The target was a DNA-binding protein from Bacillota.

Target sequence: MYKHILNLLDKGDIEYKSFKHEPVLDYKKAKKVRERFNFEGVESKSLFIKSKSGKYYVFVTVKGTRLDSKKMKKLLGEKVSIASGKELTEKTDCIPGCAAPFGYSKEITLIIDKNIFSYDKFVFSPAKPEITIEIRTKDIKKILDVSENKIIYY

Starting binder sequence: GSELEAIVNALIDQIAAEIRENDPDIDDEDLFEDVVINLQEELAQSEDYFVEEAKEEEGLSDEDDIRELFVKYVRERLGR

All structures and binding effects described here were predicted by computation and should not be taken as experimental findings.

The first mutant, E68R, was predicted to rank alongside the incumbent, the best design so far and at this point the starting binder. Neither side chain at this position in helix 4 made steady contact with the target, which probably explains why reversing the charge mattered so little.

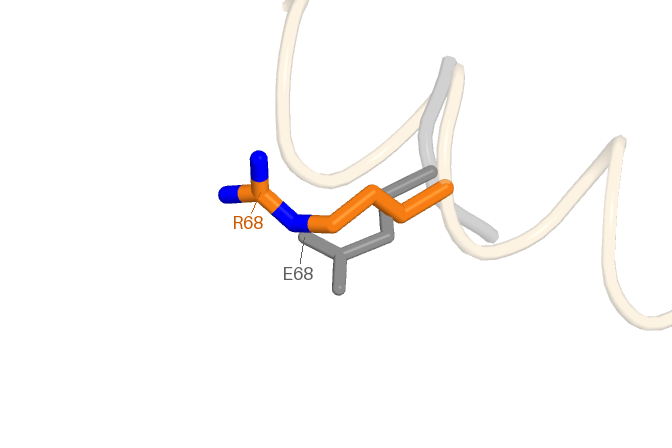
E68R, with the old side chain in gray and the new in orange; target residues, blue in the close-ups, are too distant to be drawn here. Dashes in these pictures mark polar contacts in a single prediction; some don't hold up in repeat predictions, and the text doesn't count them.

The Q40H mutant, altered in helix 2, was expected to bind about as tightly as the incumbent. Glutamine had packed against target I82 and hydrogen-bonded to its backbone, whereas histidine kept only the packing. The bond may have been dispensable, or offset by a new one between binder E63 and the backbone of target G85.

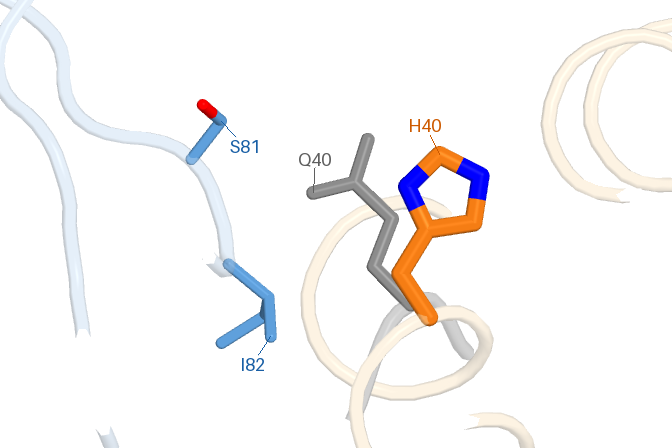
Q40H beside target S81 and I82.

For the binder carrying R67Y, in helix 4, predicted association was disfavored relative to the incumbent. Arginine had donated a hydrogen bond to the backbone of target I82, a task suited to its long, flexible side chain. With tyrosine, the binder could not be placed reliably on the target.

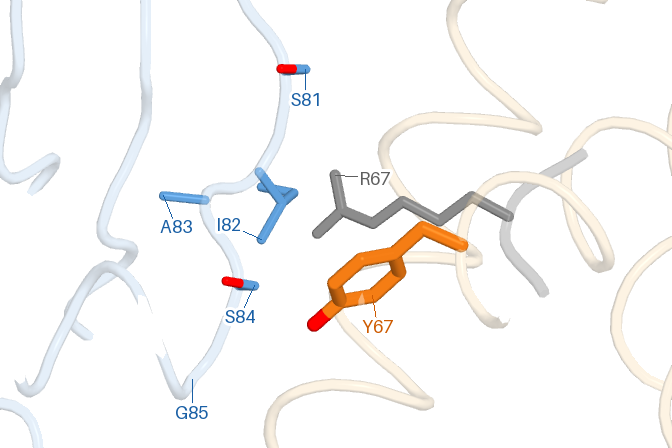
R67Y beside target residues S81 through G85.

Introducing E47R into helix 3 left the binder an essentially unchanged partner in the predictions. Both side chains only grazed target G85 and P96, so neither charge appeared useful there. Elsewhere, binder E63 and R67 gained backbone hydrogen bonds to the target, while binder E41 lost its salt bridge with target R66.

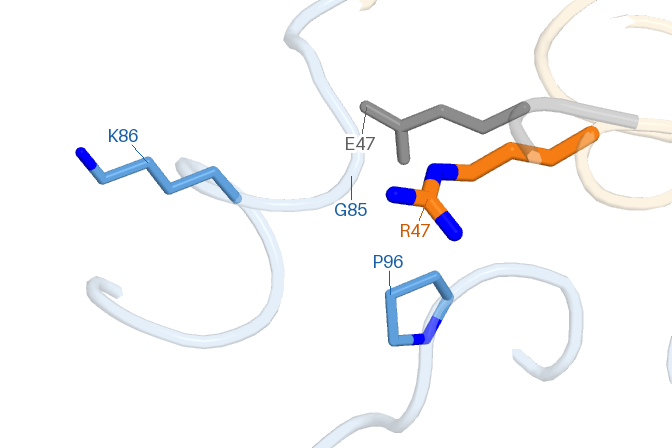
E47R near target G85, K86 and P96.

In modelled binding, R67V underperformed the incumbent. Valine is short and has no side-chain donor to replace arginine's hydrogen bond to target I82, and no dependable binding geometry emerged.

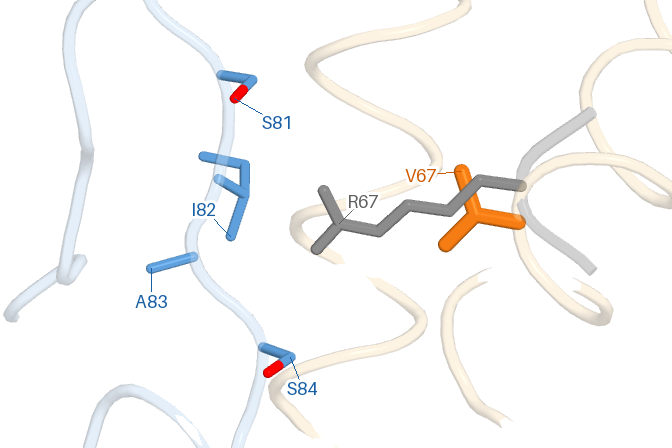
R67V beside target S81, I82, A83 and S84.

With E47D+R67S applied, predicted binding was reduced. Both side chains became shorter, and the arrangement of the complex was left uncertain. Losing arginine's bond to target I82 was a plausible cause, given the earlier mutants at binder position 67, but the two mutations could not be judged separately.

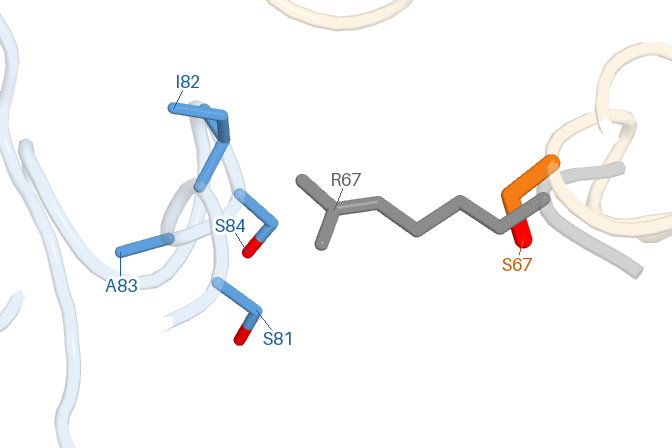
The R67S mutation beside target S81, I82, A83 and S84.

The R67F mutant was predicted to rank below the incumbent. As with tyrosine, no reliable placement was found, suggesting that aromatic bulk could not stand in for a hydrogen bond to the exposed backbone of target I82.

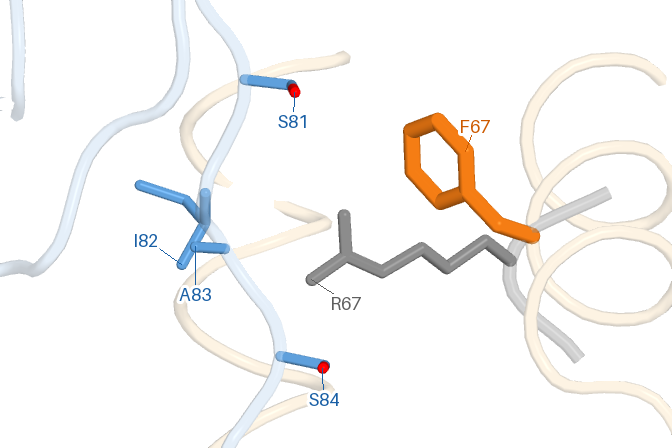
R67F beside target S81, I82, A83 and S84.

Taken alone, E47P was expected to bind more tightly than the incumbent, and it was carried forward. Where glutamate had merely brushed the target, proline packed against its P96 and G97. A compact, nonpolar ring seemed to suit this loop, and proline may also have steadied the start of binder helix 3. Contacts shifted along helix 2 as well: binder N38 exchanged its hydrogen bond to the target L67 backbone for one to target R66, while binder E41 lost its salt bridge with R66 and bonded to that backbone.

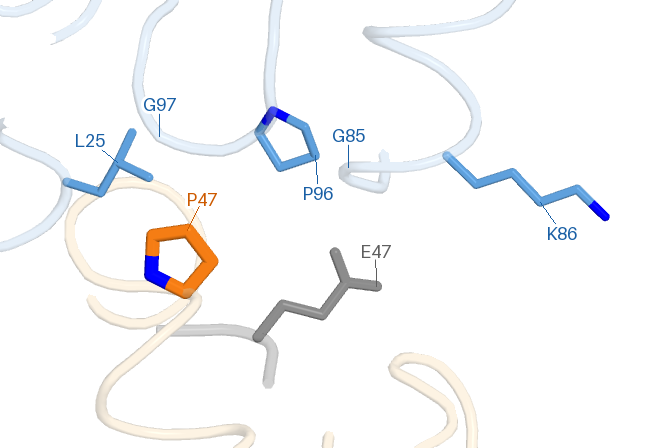
E47P among target L25, G85, K86, P96 and G97.

For the binder carrying Y49F, in helix 3, computed association was on par with the new incumbent. Neither ring touched the target consistently, so the tyrosine hydroxyl had no evident role in binding. Binder S46 stopped packing against target D26, at no apparent cost.

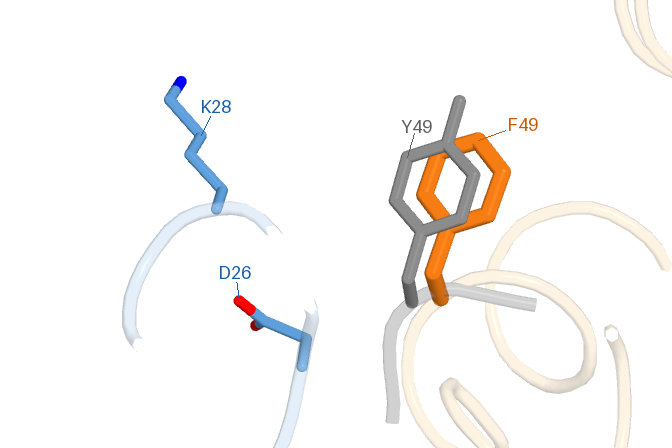
Y49F with target D26 and K28.

Introducing R67Q made the binder a looser partner in the model. The incumbent's arginine hydrogen-bonded to the backbone of both target I82 and A83, whereas glutamine scarcely reached I82. Since glutamine can also donate hydrogen bonds, polarity alone appeared insufficient, and arginine's length or charge probably mattered.

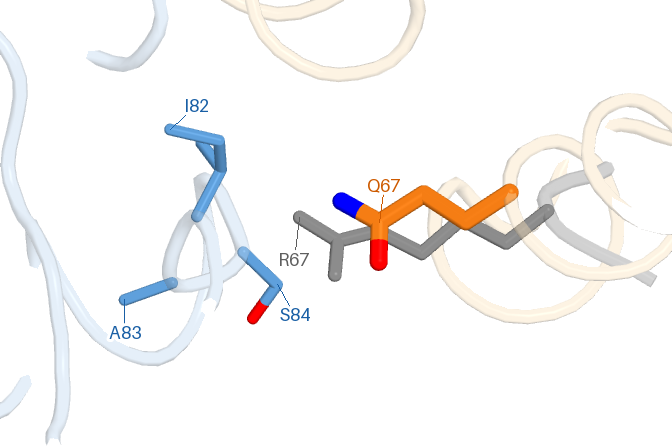
R67Q beside target I82, A83 and S84.

The predicted binding of A44M, in helix 2, fell short of the incumbent's. Alanine had lain lightly against target I82 and G97. Methionine packed against target I82, G85 and P96, and its backbone hydrogen-bonded to that of G97. However, binder Q40 lost its bond to target I82, and binder I37 its packing against target S69. The larger side chain may have nudged the helix out of position, at a cost exceeding its local gains.

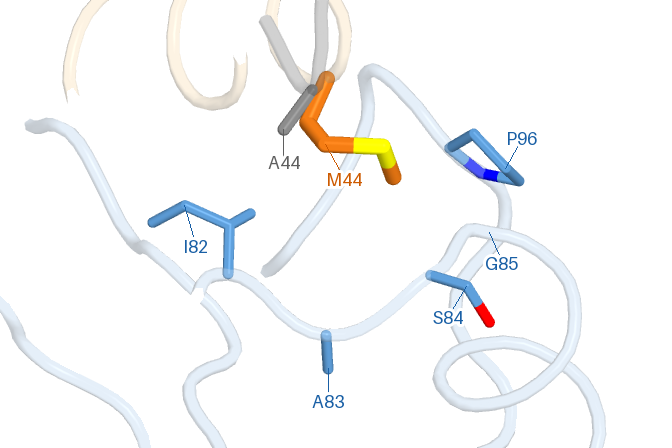
A44M beside target I82, A83, S84, G85 and P96.

With D23N+E63R applied, binding was predicted to be greatly reduced. D23, in a binder loop, had formed a salt bridge with target K70. E63, in helix 4, had packed against target S84 and hydrogen-bonded to the G85 backbone. Neither replacement held a steady contact. Asparagine lacks the charge for a salt bridge, and arginine cannot accept a hydrogen bond as glutamate does, so either mutation could have contributed.

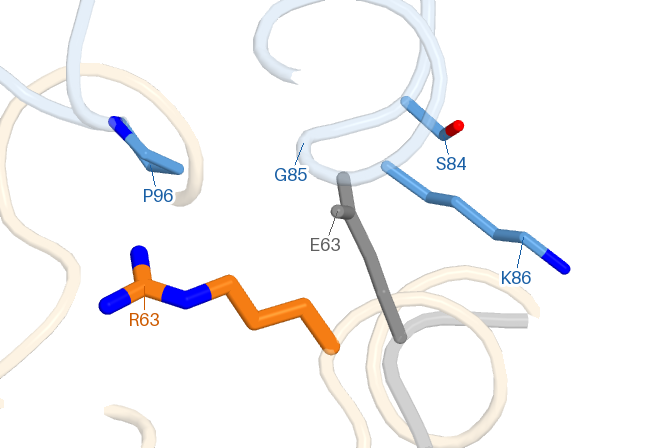
The E63R mutation near target S84, G85, K86 and P96.

The E18D+D48M mutant ranked far below the incumbent in predicted binding. E18, in helix 1, had formed a salt bridge with target R66, while D48, in helix 3, had made only glancing contact with target L25. The shorter aspartate may have been unable to reach R66, but the mutant's position on the target was too uncertain to confirm this or to exclude an effect of the methionine.

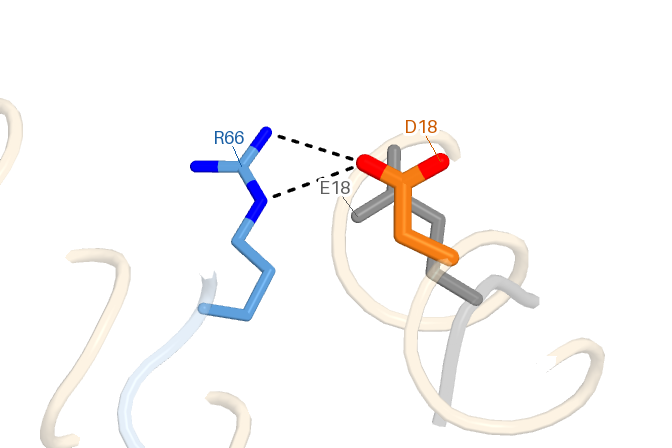
The E18D mutation with target R66.

The N38E+E42F mutant, altered twice in helix 2, was expected to bind less tightly than the incumbent. At binder position 38, a salt bridge replaced the hydrogen bond to target R66. Phenylalanine at position 42, however, gave up the existing salt bridge to that arginine and found no steady partner. Binder I15 and I37 also lost packing, so relocating the acidic group apparently did not preserve the surrounding fit.

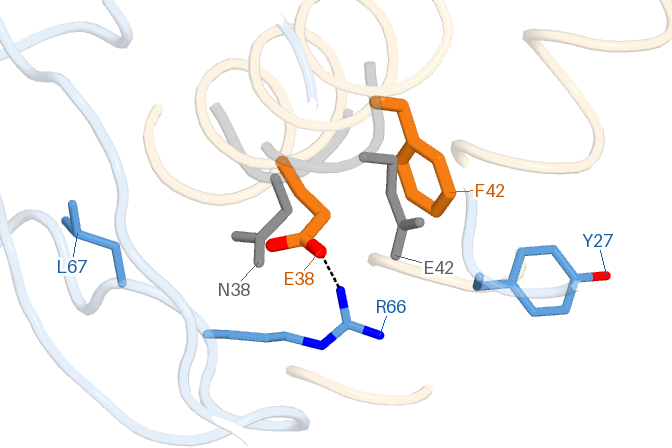
N38E+E42F near target Y27, R66 and L67.

For the binder carrying D34Q, in helix 2, predicted association was strongly favored, and this mutant became the incumbent. Aspartate had hydrogen-bonded to target S69 but, in the starting design, had also lain close to the like charge of target D68. Glutamine packed against D68 and bonded to the backbone of target L67 and S69. The longer, neutral amide probably avoided repulsion while offering both a donor and an acceptor to the loop. Binder N38 also regained its bond to the target L67 backbone.

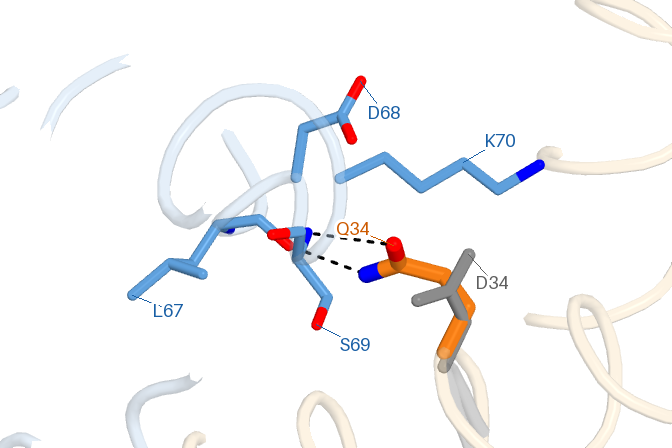
D34Q beside target L67, D68, S69 and K70.

Introducing Q34K then yielded a looser predicted partner than the incumbent. Lysine formed a salt bridge with target D68 and packed against target K70, but gave up both of glutamine's backbone hydrogen bonds. Those bonds seemed more valuable than an opposite charge, particularly with the positive K70 so close.

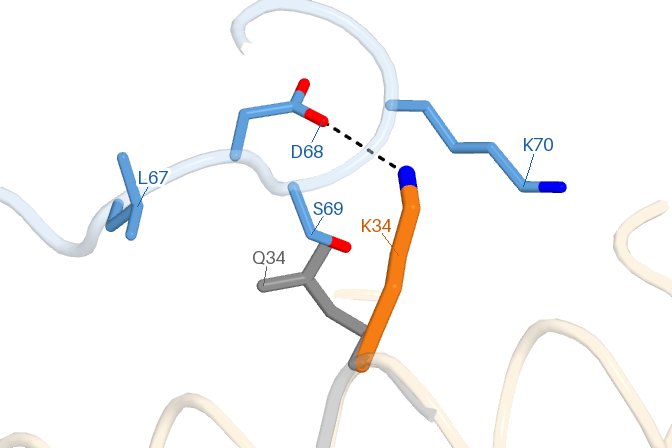
Q34K beside target L67, D68, S69 and K70.

In modelled binding, Q40L+E41A outperformed the incumbent and replaced it. Leucine kept the packing against target I82 without glutamine's hydrogen bond. E41 had made a salt bridge with target K45 and a bond to the target L67 backbone; alanine surrendered both and packed against target L47 and I82. Nonpolar side chains plausibly suited this hydrophobic patch, where burying polar groups would be costly, although neither mutation was tested alone. Nearby, binder Q34 traded its bond to the L67 backbone for bonds to the side chains of target D68 and S69.

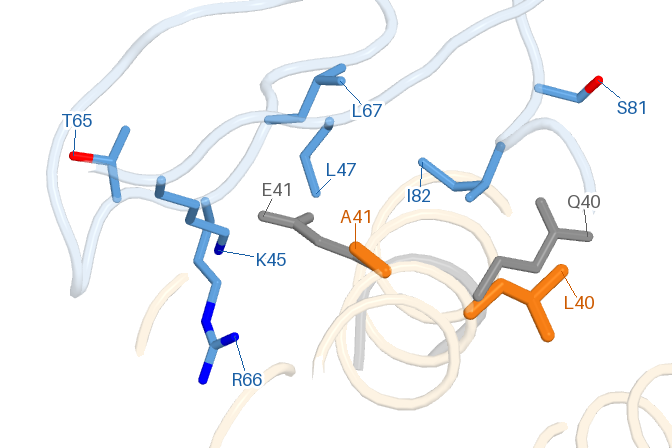
Q40L+E41A among target K45, L47, R66, L67 and I82.

With S46H applied, in the loop after helix 2, predicted binding was maintained, and the incumbent stayed in place. Serine had packed against target D26 and hydrogen-bonded to the Y27 backbone, whereas histidine packed against Y27. The two sets of contacts appeared roughly equivalent.

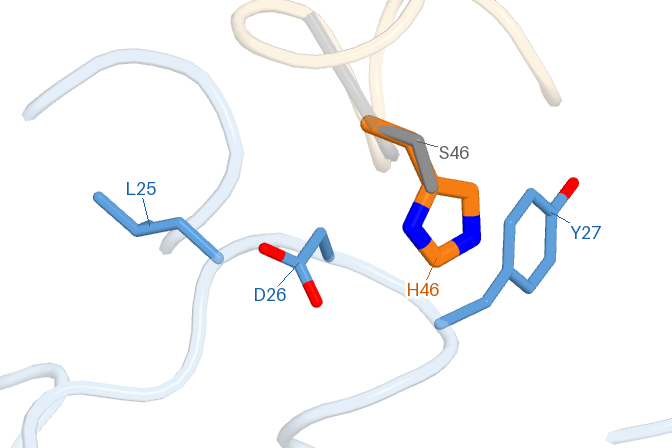
S46H beside target L25, D26 and Y27.

The best design overall thus carried D34Q+Q40L+E41A+E47P. It had a confidently modelled interface and was predicted to bind far better than the starting binder.

Final binder sequence: GSELEAIVNALIDQIAAEIRENDPDIDDEDLFEQVVINLLAELAQSPDYFVEEAKEEEGLSDEDDIRELFVKYVRERLGR

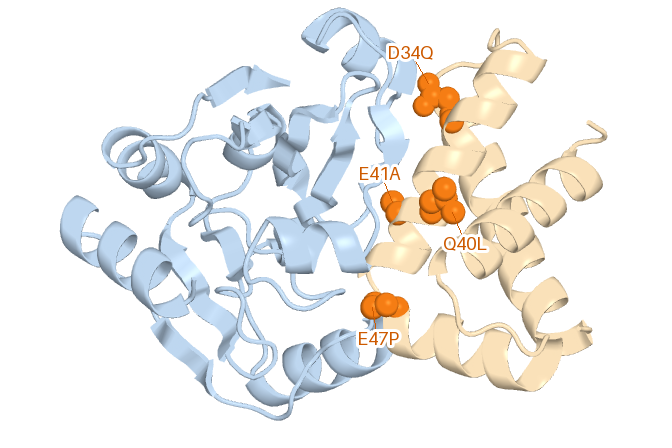
The final complex, with the target in pale blue, the binder in pale orange and the side chains that differ from the start as orange spheres.

Taken together, the predictions favored a nonpolar center on binder helix 2, with I37, L40 and A41 covering the patch formed by target L47, L67, V80 and I82. They also favored a neutral amide at binder position 34 for the target's L67 to S69 loop, proline at 47 against target P96 and G97, and arginine at 67 to reach the target I82 backbone. Around this center, the preferred design retained acidic side chains: binder E18 and E42 for target R66, D30 for target K70, E33 for target K79, and E63 for the target G85 backbone. Evidence for their importance came only from double mutants or from the modelled contacts.

The predictions argued against replacing binder R67, placing either aspartate or lysine at position 34, or enlarging A44 to methionine, while the changes tried at binder positions 46, 49 and 68 made little difference. A new salt bridge or extra packing was not expected to help when it came at the expense of well-placed contacts nearby.